# Designing a nanobody against HPV4 E6

The target is protein E6 of human papillomavirus 4: MADGRPATLDDFCRRFDISFFDLRLTCIFCSHTVDLADLALFYLKKLSLVFRGNCYYACCSECLRLSALFEQENYFQCSIKAVHLEEIAQKKIKEICIRCICCLRLLDIVEKLDLLYSDETCYLIRGLWRGYCRNCIRKQ

The starting nanobody, numbered sequentially rather than by an antibody scheme, is: QLQLVESGGGLVQAGGSLRLSCTASGSSSFMGWFRQGPGKEREFVAYIIIFNGRTYYADSVKGRFTISRDNAKNTLYLQMNSLKSEDTAVYYCAADLGVISSEEVWGKGTRVTVSS

Computed backbone of the complex, before any changes:
Amino acid sequence: MADGRPATLDDFCRRFDISFFDLRLTCIFCSHTVDLADLALFYLKKLSLVFRGNCYYACCSECLRLSALFEQENYFQCSIKAVHLEEIAQKKIKEICIRCICCLRLLDIVEKLDLLYSDETCYLIRGLWRGYCRNCIRKQ
Amino acid sequence: QLQLVESGGGLVQAGGSLRLSCTASGSSSFMGWFRQGPGKEREFVAYIIIFNGRTYYADSVKGRFTISRDNAKNTLYLQMNSLKSEDTAVYYCAADLGVISSEEVWGKGTRVTVSS
């Protein structure tokens, strides 16, 4: 096990005393260097670094989007109206982790409330809840 | 819930070959093999990304081990060739969500013993 290994970009930067702007990380999916814009998005989405073969990997936004599409196509379990989500999960909406079905960013509380009040659908994909974020809702 | 069952371990002479299998009851983003030798920490062996098929190997096994997957049978394989005594370990199948979550699911392991 990789006990004590950093899982987030900020922990990685802190542990290795590296400036975010000096980061040189490879995408786990395509093996290209992830540019700073995509690393910033990786951080904001609270994604986890992958450690394999003594190397740390991130992912670029395009590969993340493609992986999300693959999961939607292959690992869809069910859908429900958001108004039922709190009952099924036995948690308040602010405590329920929901990622965007398209770009995998974490929905903030306003976006989660918008799902509830707009009678939107939530999707269970590989055991995790998804819904459209404000940026992706207009692209459906 | 995802469950992983390994098979194919056993006793083999140095220079020999074995193929390990891991059957999954569900889906994952990443699957791979780890091993734990006597008195050692568990270490990475090989990994495959389900959505695009890319593979990664530990330096100690490159050229000797091959990871592959049969999507129809939902089964992961590890072909181990040119086995050495230092390959003696319990081999674990593992699956995880990669960049979305650090949660992992592990099999019970299958023992491989390489004798001189």

Every structure and binding outcome described here is computed, not measured.

## The helical face and Arg52

What does S29M/F51M/V99L/I100L, spread over all three binding loops, do to the starting design?

Prediction: It is expected to enhance affinity, and becomes the incumbent, the design that later variants build on. Binder Ser29 hydrogen-bonds to target Glu71 and Arg126, whereas Met29 lies against the target's helical Phe70, Glu71 and Tyr75. Binder Met51 keeps the contacts with target Phe29, Ser67 and Phe70 but loses Leu66.

In the binder's third loop, Leu99 retains a backbone hydrogen bond to target Ser48 and extends its packing from Phe42 and Cys59 to include Phe29 and Val50. Binder Leu100 exchanges target Leu104 for Arg99 and Leu128. Broader nonpolar packing may outweigh the hydrogen bonds lost, including those of binder Tyr47 and Tyr56, but no single mutation can take the credit.

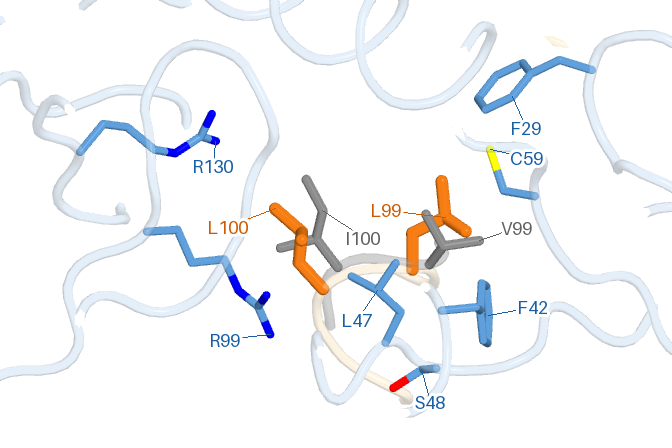
V99L and I100L near target Phe29, Phe42, Ser48 and Arg99, with old side chains gray, new ones orange and target residues blue. Throughout, dashed lines are the polar contacts of just the one model drawn; some don't hold up in repeat predictions, and the text doesn't count them.

How does Y47D/L97G compare with this incumbent?

Prediction: A slight gain in affinity is expected, and both mutations carry forward. Just before the binder's second loop, Tyr47 rests against target Arg52, a strand residue. Asp47 keeps that contact and adds a salt bridge, while binder Asp96 regains its own bridge to the same arginine. Binder Leu97 only grazes target Arg126, whereas Gly97 hydrogen-bonds to it through the backbone. Either mutation could account for the gain.

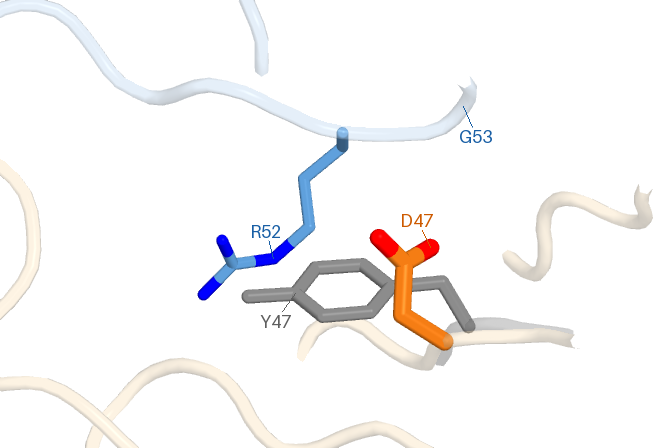
Y47D beside target Arg52 and Gly53.

What happens when M29D puts a charge in the first loop?

Prediction: It is expected to reduce affinity, so Met29 stays. Binder Asp29 forms a salt bridge with target Arg126 and a hydrogen bond to Tyr75. However, it gives up methionine's packing along the helix and sits near the like charge of target Glu71. Those costs probably exceed the value of the new polar contacts.

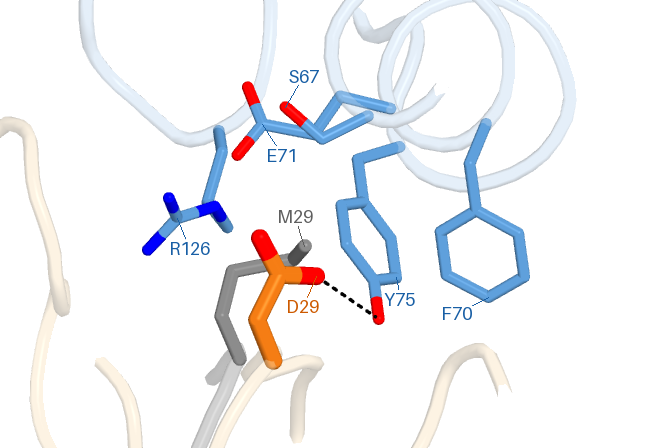
M29D with target Phe70, Glu71, Tyr75 and Arg126.

What about S28F, one position earlier?

Prediction: This mutation is expected to enhance affinity, and joins the incumbent. Binder residue 28 hydrogen-bonds to target Tyr75 through its backbone, whether it is serine or phenylalanine. The ring gains no evident partner, so the contacts do not explain the improvement.

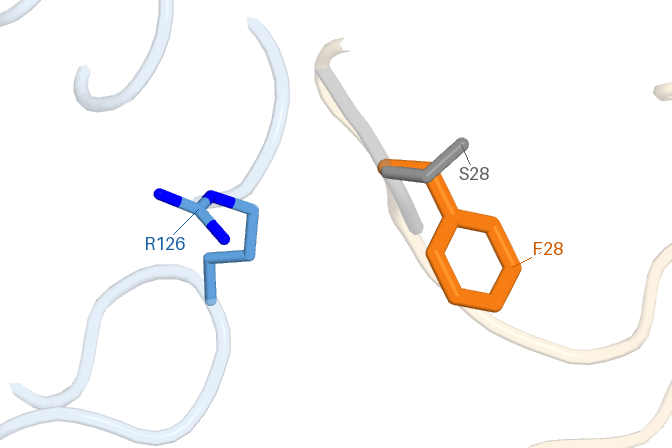
S28F shown with target Arg126.

## Around Arg126 and Leu128

Where does M51L/L100T leave the design?

Prediction: Lower affinity is expected, and the incumbent stands. Binder Leu51 still touches target Phe29 and Phe70 but no longer Ser67. Binder Thr100 keeps target Arg99 and gains a hydrogen bond to Arg126, while losing Leu104 and Leu128. The salt bridge from binder Glu104 to target Arg5 also disappears. Thinner packing is a plausible cause, though the two mutations cannot be separated.

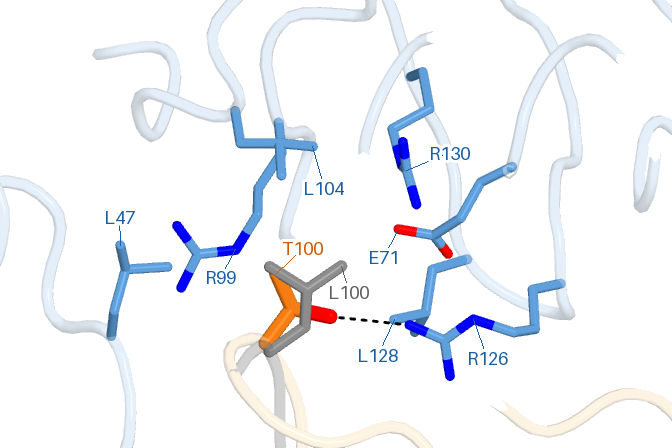
L100T among target Arg99, Leu104, Arg126 and Leu128.

How does G97D, in the third loop, fare?

Prediction: It is expected to reduce affinity and is set aside. Binder Asp97 preserves the backbone hydrogen bond to target Arg126 and adds a salt bridge, which looks attractive locally. Elsewhere, binder Ile50 loses target Phe70, and binder Leu100 loses target Leu104. A side chain here may shift how the nanobody sits.

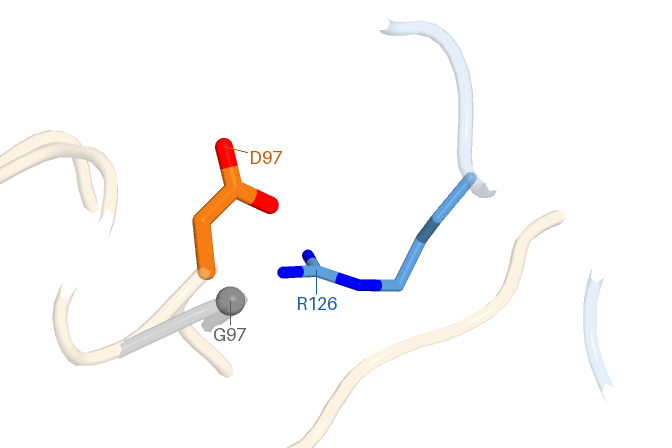
G97D next to target Arg126.

What is the effect of M29Y/D47Y/M51L/L99V?

Prediction: A large drop in affinity is expected, so none of these mutations is kept. They replace the binder's two helix-facing methionines, an acid paired with target Arg52, and the leucine that reaches target Phe29 and Val50. The variant cannot be placed reliably on E6, leaving its new contacts, and each mutation's share of the loss, unknown.

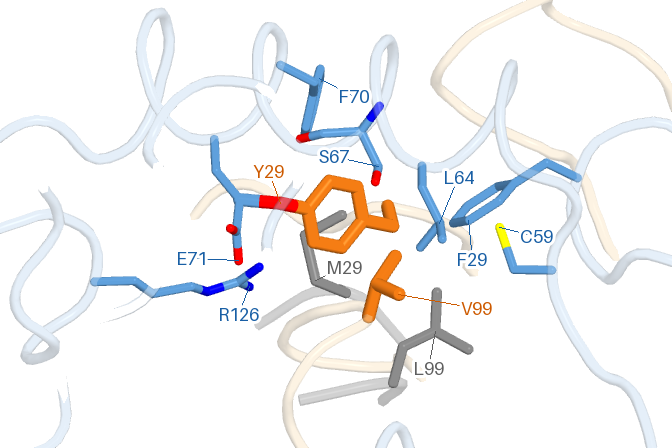
M29Y and L99V with target Phe29, Cys59, Phe70 and Glu71.

Does G97N, with its neutral amide, change the picture?

Prediction: The variant is expected to bind less tightly than the incumbent, so Gly97 remains. In place of glycine's backbone bond, binder Asn97 both hydrogen-bonds to and leans on target Arg126, while binder Met29 loses touch with that arginine. Since acid and amide both fall short, charge alone is an unlikely cause. Glycine's small size or backbone freedom may be what suits this spot.

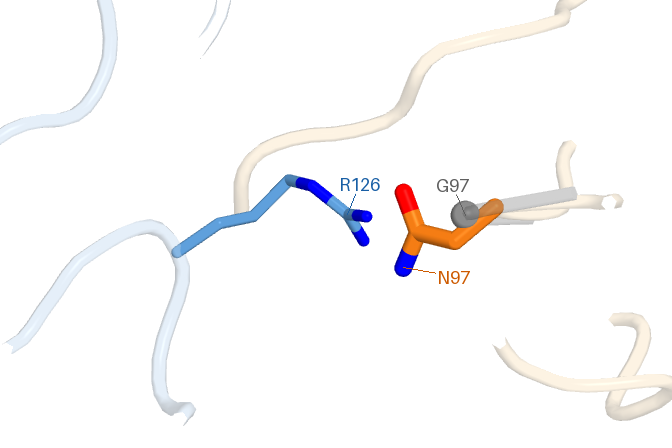
G97N next to target Arg126.

What follows from D47E/I49F/M51F/L100D?

Prediction: Together they are expected to reduce affinity sharply, and all are dropped. Binder Glu47 keeps the bridge to target Arg52, binder Phe49 still meets target Ile28 and Phe29, and binder Phe51 recovers target Leu66.

The contacts change most at binder Asp100, which trades packing on target Leu104 and Leu128 for salt bridges to Arg126 and Arg130, close to the negative Glu71. Burying a charge there may be costly, but this variant does not isolate it. Binder Phe30 also loses target Ile28 and Val50.

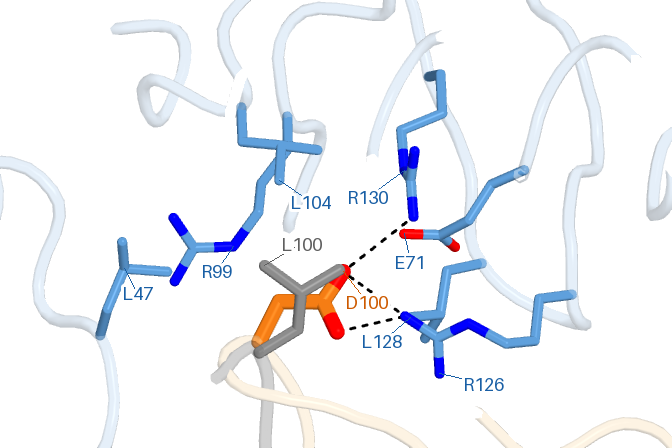
L100D among target Glu71, Leu104, Arg126, Leu128 and Arg130.

## Phe70 and the Arg52 strand

How does the design respond to I50F/D96Q?

Prediction: Affinity is expected to fall, leaving the incumbent in place. Binder Ile50 sits against target Phe70, but the bulkier Phe50 only brushes Phe70 and Tyr75. Binder Gln96 swaps the salt bridge with target Arg52 for a hydrogen bond to the backbone of target Leu49. Binder Met29 and Leu99 also shed some packing. Both poorer fit and the missing charge could contribute.

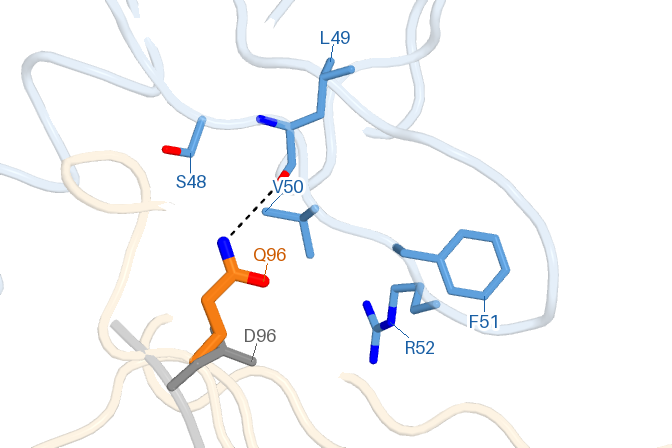
D96Q beside target Ser48, Leu49, Val50 and Arg52.

And M29Q/N52T, in the first and second loops?

Prediction: The pair is expected to reduce affinity and is not retained. Binder Gln29 hydrogen-bonds to target Glu71 and still touches Arg126, but lacks methionine's contacts with the Phe70 and Tyr75 rings. Binder Thr52 loses asparagine's hydrogen bond to the backbone of target Phe29. Like M29D, this fits a preference for nonpolar packing at position 29, although position 52 may matter too.

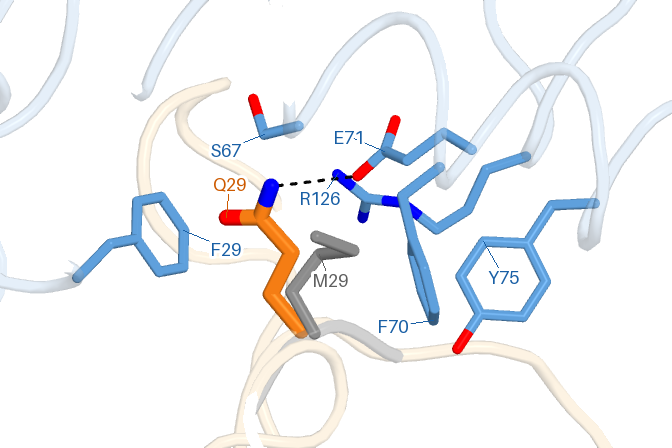
M29Q with target Phe70, Glu71, Tyr75 and Arg126.

What does S27M/M51V do?

Prediction: Weaker binding is expected, so the incumbent holds. Binder Met27 adds target Gln77 to serine's contacts with Tyr75 and Arg126. Meanwhile, the shorter binder Val51 loses target Ser67, and binder Met29 comes away from target Phe70. The added contact may not repay the looser fit along the helix.

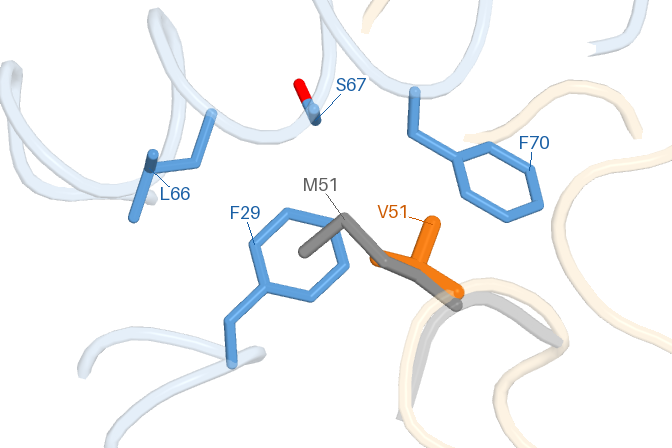
M51V facing target Phe29, Leu66, Ser67 and Phe70.

## The third loop and the Phe29 patch

How does F28S/M51L/G97R/L100T turn out?

Prediction: It is expected to reduce affinity greatly and is discarded. Binder Ser28 and Arg97 maintain the backbone hydrogen bonds to target Tyr75 and Arg126, respectively. Binder Leu51 loses target Ser67, and binder Thr100 loses target Leu128. The variant also undoes the favorable S28F and removes Gly97, so several penalties may be adding up.

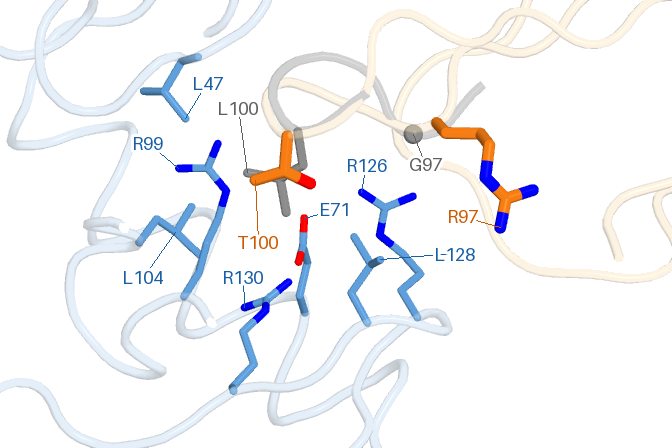
L100T and G97R near target Arg99, Leu104, Arg126 and Leu128.

What happens when G98Y adds a ring to the third loop?

Prediction: Affinity is expected to decline, and Gly98 is kept. This binder glycine lies at the edge of contact with target Ser48 and Val50. Tyr98 reaches target Ile28, Phe29 and Val50, exactly the residues that binder Phe30 now loses. The new ring appears to displace one that already covers this hydrophobic patch.

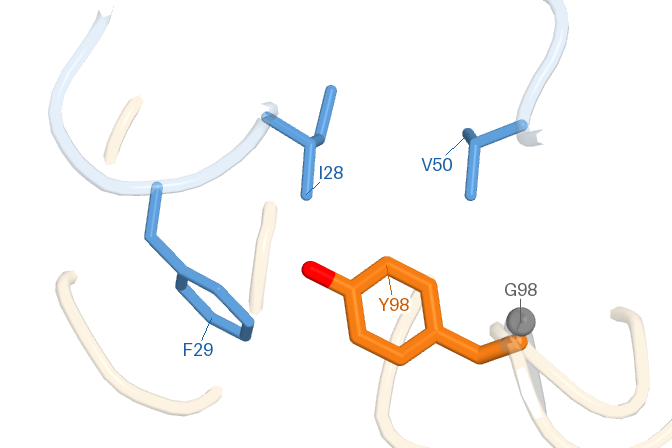
G98Y with target Ile28, Phe29 and Val50.

What comes of F28S/M51I?

Prediction: Much weaker binding is expected, and neither mutation is adopted. Binder Ser28 keeps the backbone bond to target Tyr75, and binder Ile51 meets target Phe29, Ser67 and Phe70 as methionine does. Binder Ile50 and Leu100 lose target Phe70 and Leu104, respectively. Reversing S28F probably contributes, but the contacts do not account for so large a drop.

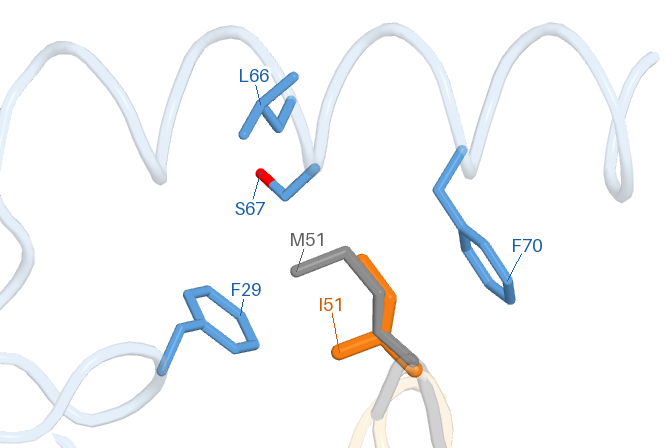
M51I facing target Phe29, Leu66, Ser67 and Phe70.

How does F28M/D47S/G98I/S101Q compare?

Prediction: The combination is expected to reduce affinity substantially, and the incumbent is unchanged. It replaces binder Phe28, removes an acid paired with target Arg52, and enlarges binder Gly98 and Ser101, which both skim target Ser48. Crowding in the third loop is possible, but the modelled placement is too uncertain to reveal new contacts.

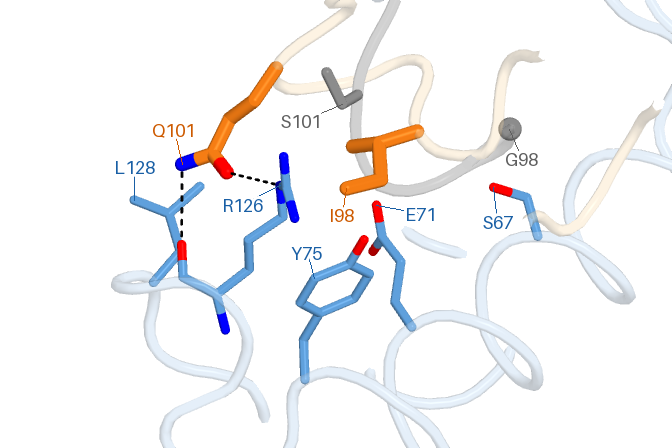
G98I and S101Q, with the old binder overlaid on the new pose, near target Ser67, Glu71, Tyr75 and Arg126.

## The whole interface

The best design carries S28F/S29M/Y47D/F51M/L97G/V99L/I100L. Its interface is modelled with confidence, and it is predicted to bind far more strongly than the starting nanobody.

Its sequence is: QLQLVESGGGLVQAGGSLRLSCTASGSFMFMGWFRQGPGKEREFVADIIIMNGRTYYADSVKGRFTISRDNAKNTLYLQMNSLKSEDTAVYYCAADGGLLSSEEVWGKGTRVTVSS

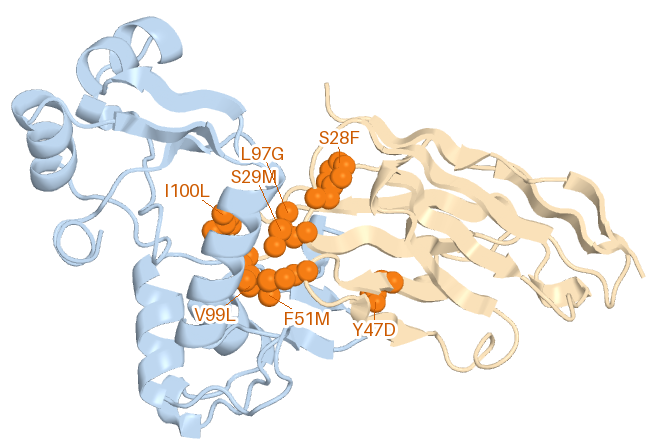
The final complex, with the target pale blue, the binder pale orange and side chains that differ from the start as orange spheres.

For this target, the predictions favor well-fitted nonpolar side chains. On the binder, that means Met29, Ile50 and Met51 against the target helix around Phe70, and Phe30 and Ile49 over target Ile28 and Phe29. Binder Leu99 spans target Phe29, Phe42, Val50 and Cys59, while binder Leu100 meets target Leu104 and Leu128. Support for positions 50, 51, 99 and 100 comes only from combined mutations. Binder Phe28 is favored on its own, for unclear reasons.

The favored polar contacts join binder Asp47 and Asp96 to target Arg52, and binder Asn52 to the backbone of target Phe29. The backbones of binder residues 28, 97 and 99 bond to target Tyr75, Arg126 and Ser48, respectively.

The predictions argue against replacing binder Gly97 or Gly98, and against trading packing at positions 29 or 100 for polar bonds. Target Arg126 looks like an obvious partner for an acid, yet every variant that adds a salt bridge to it is expected to lose affinity.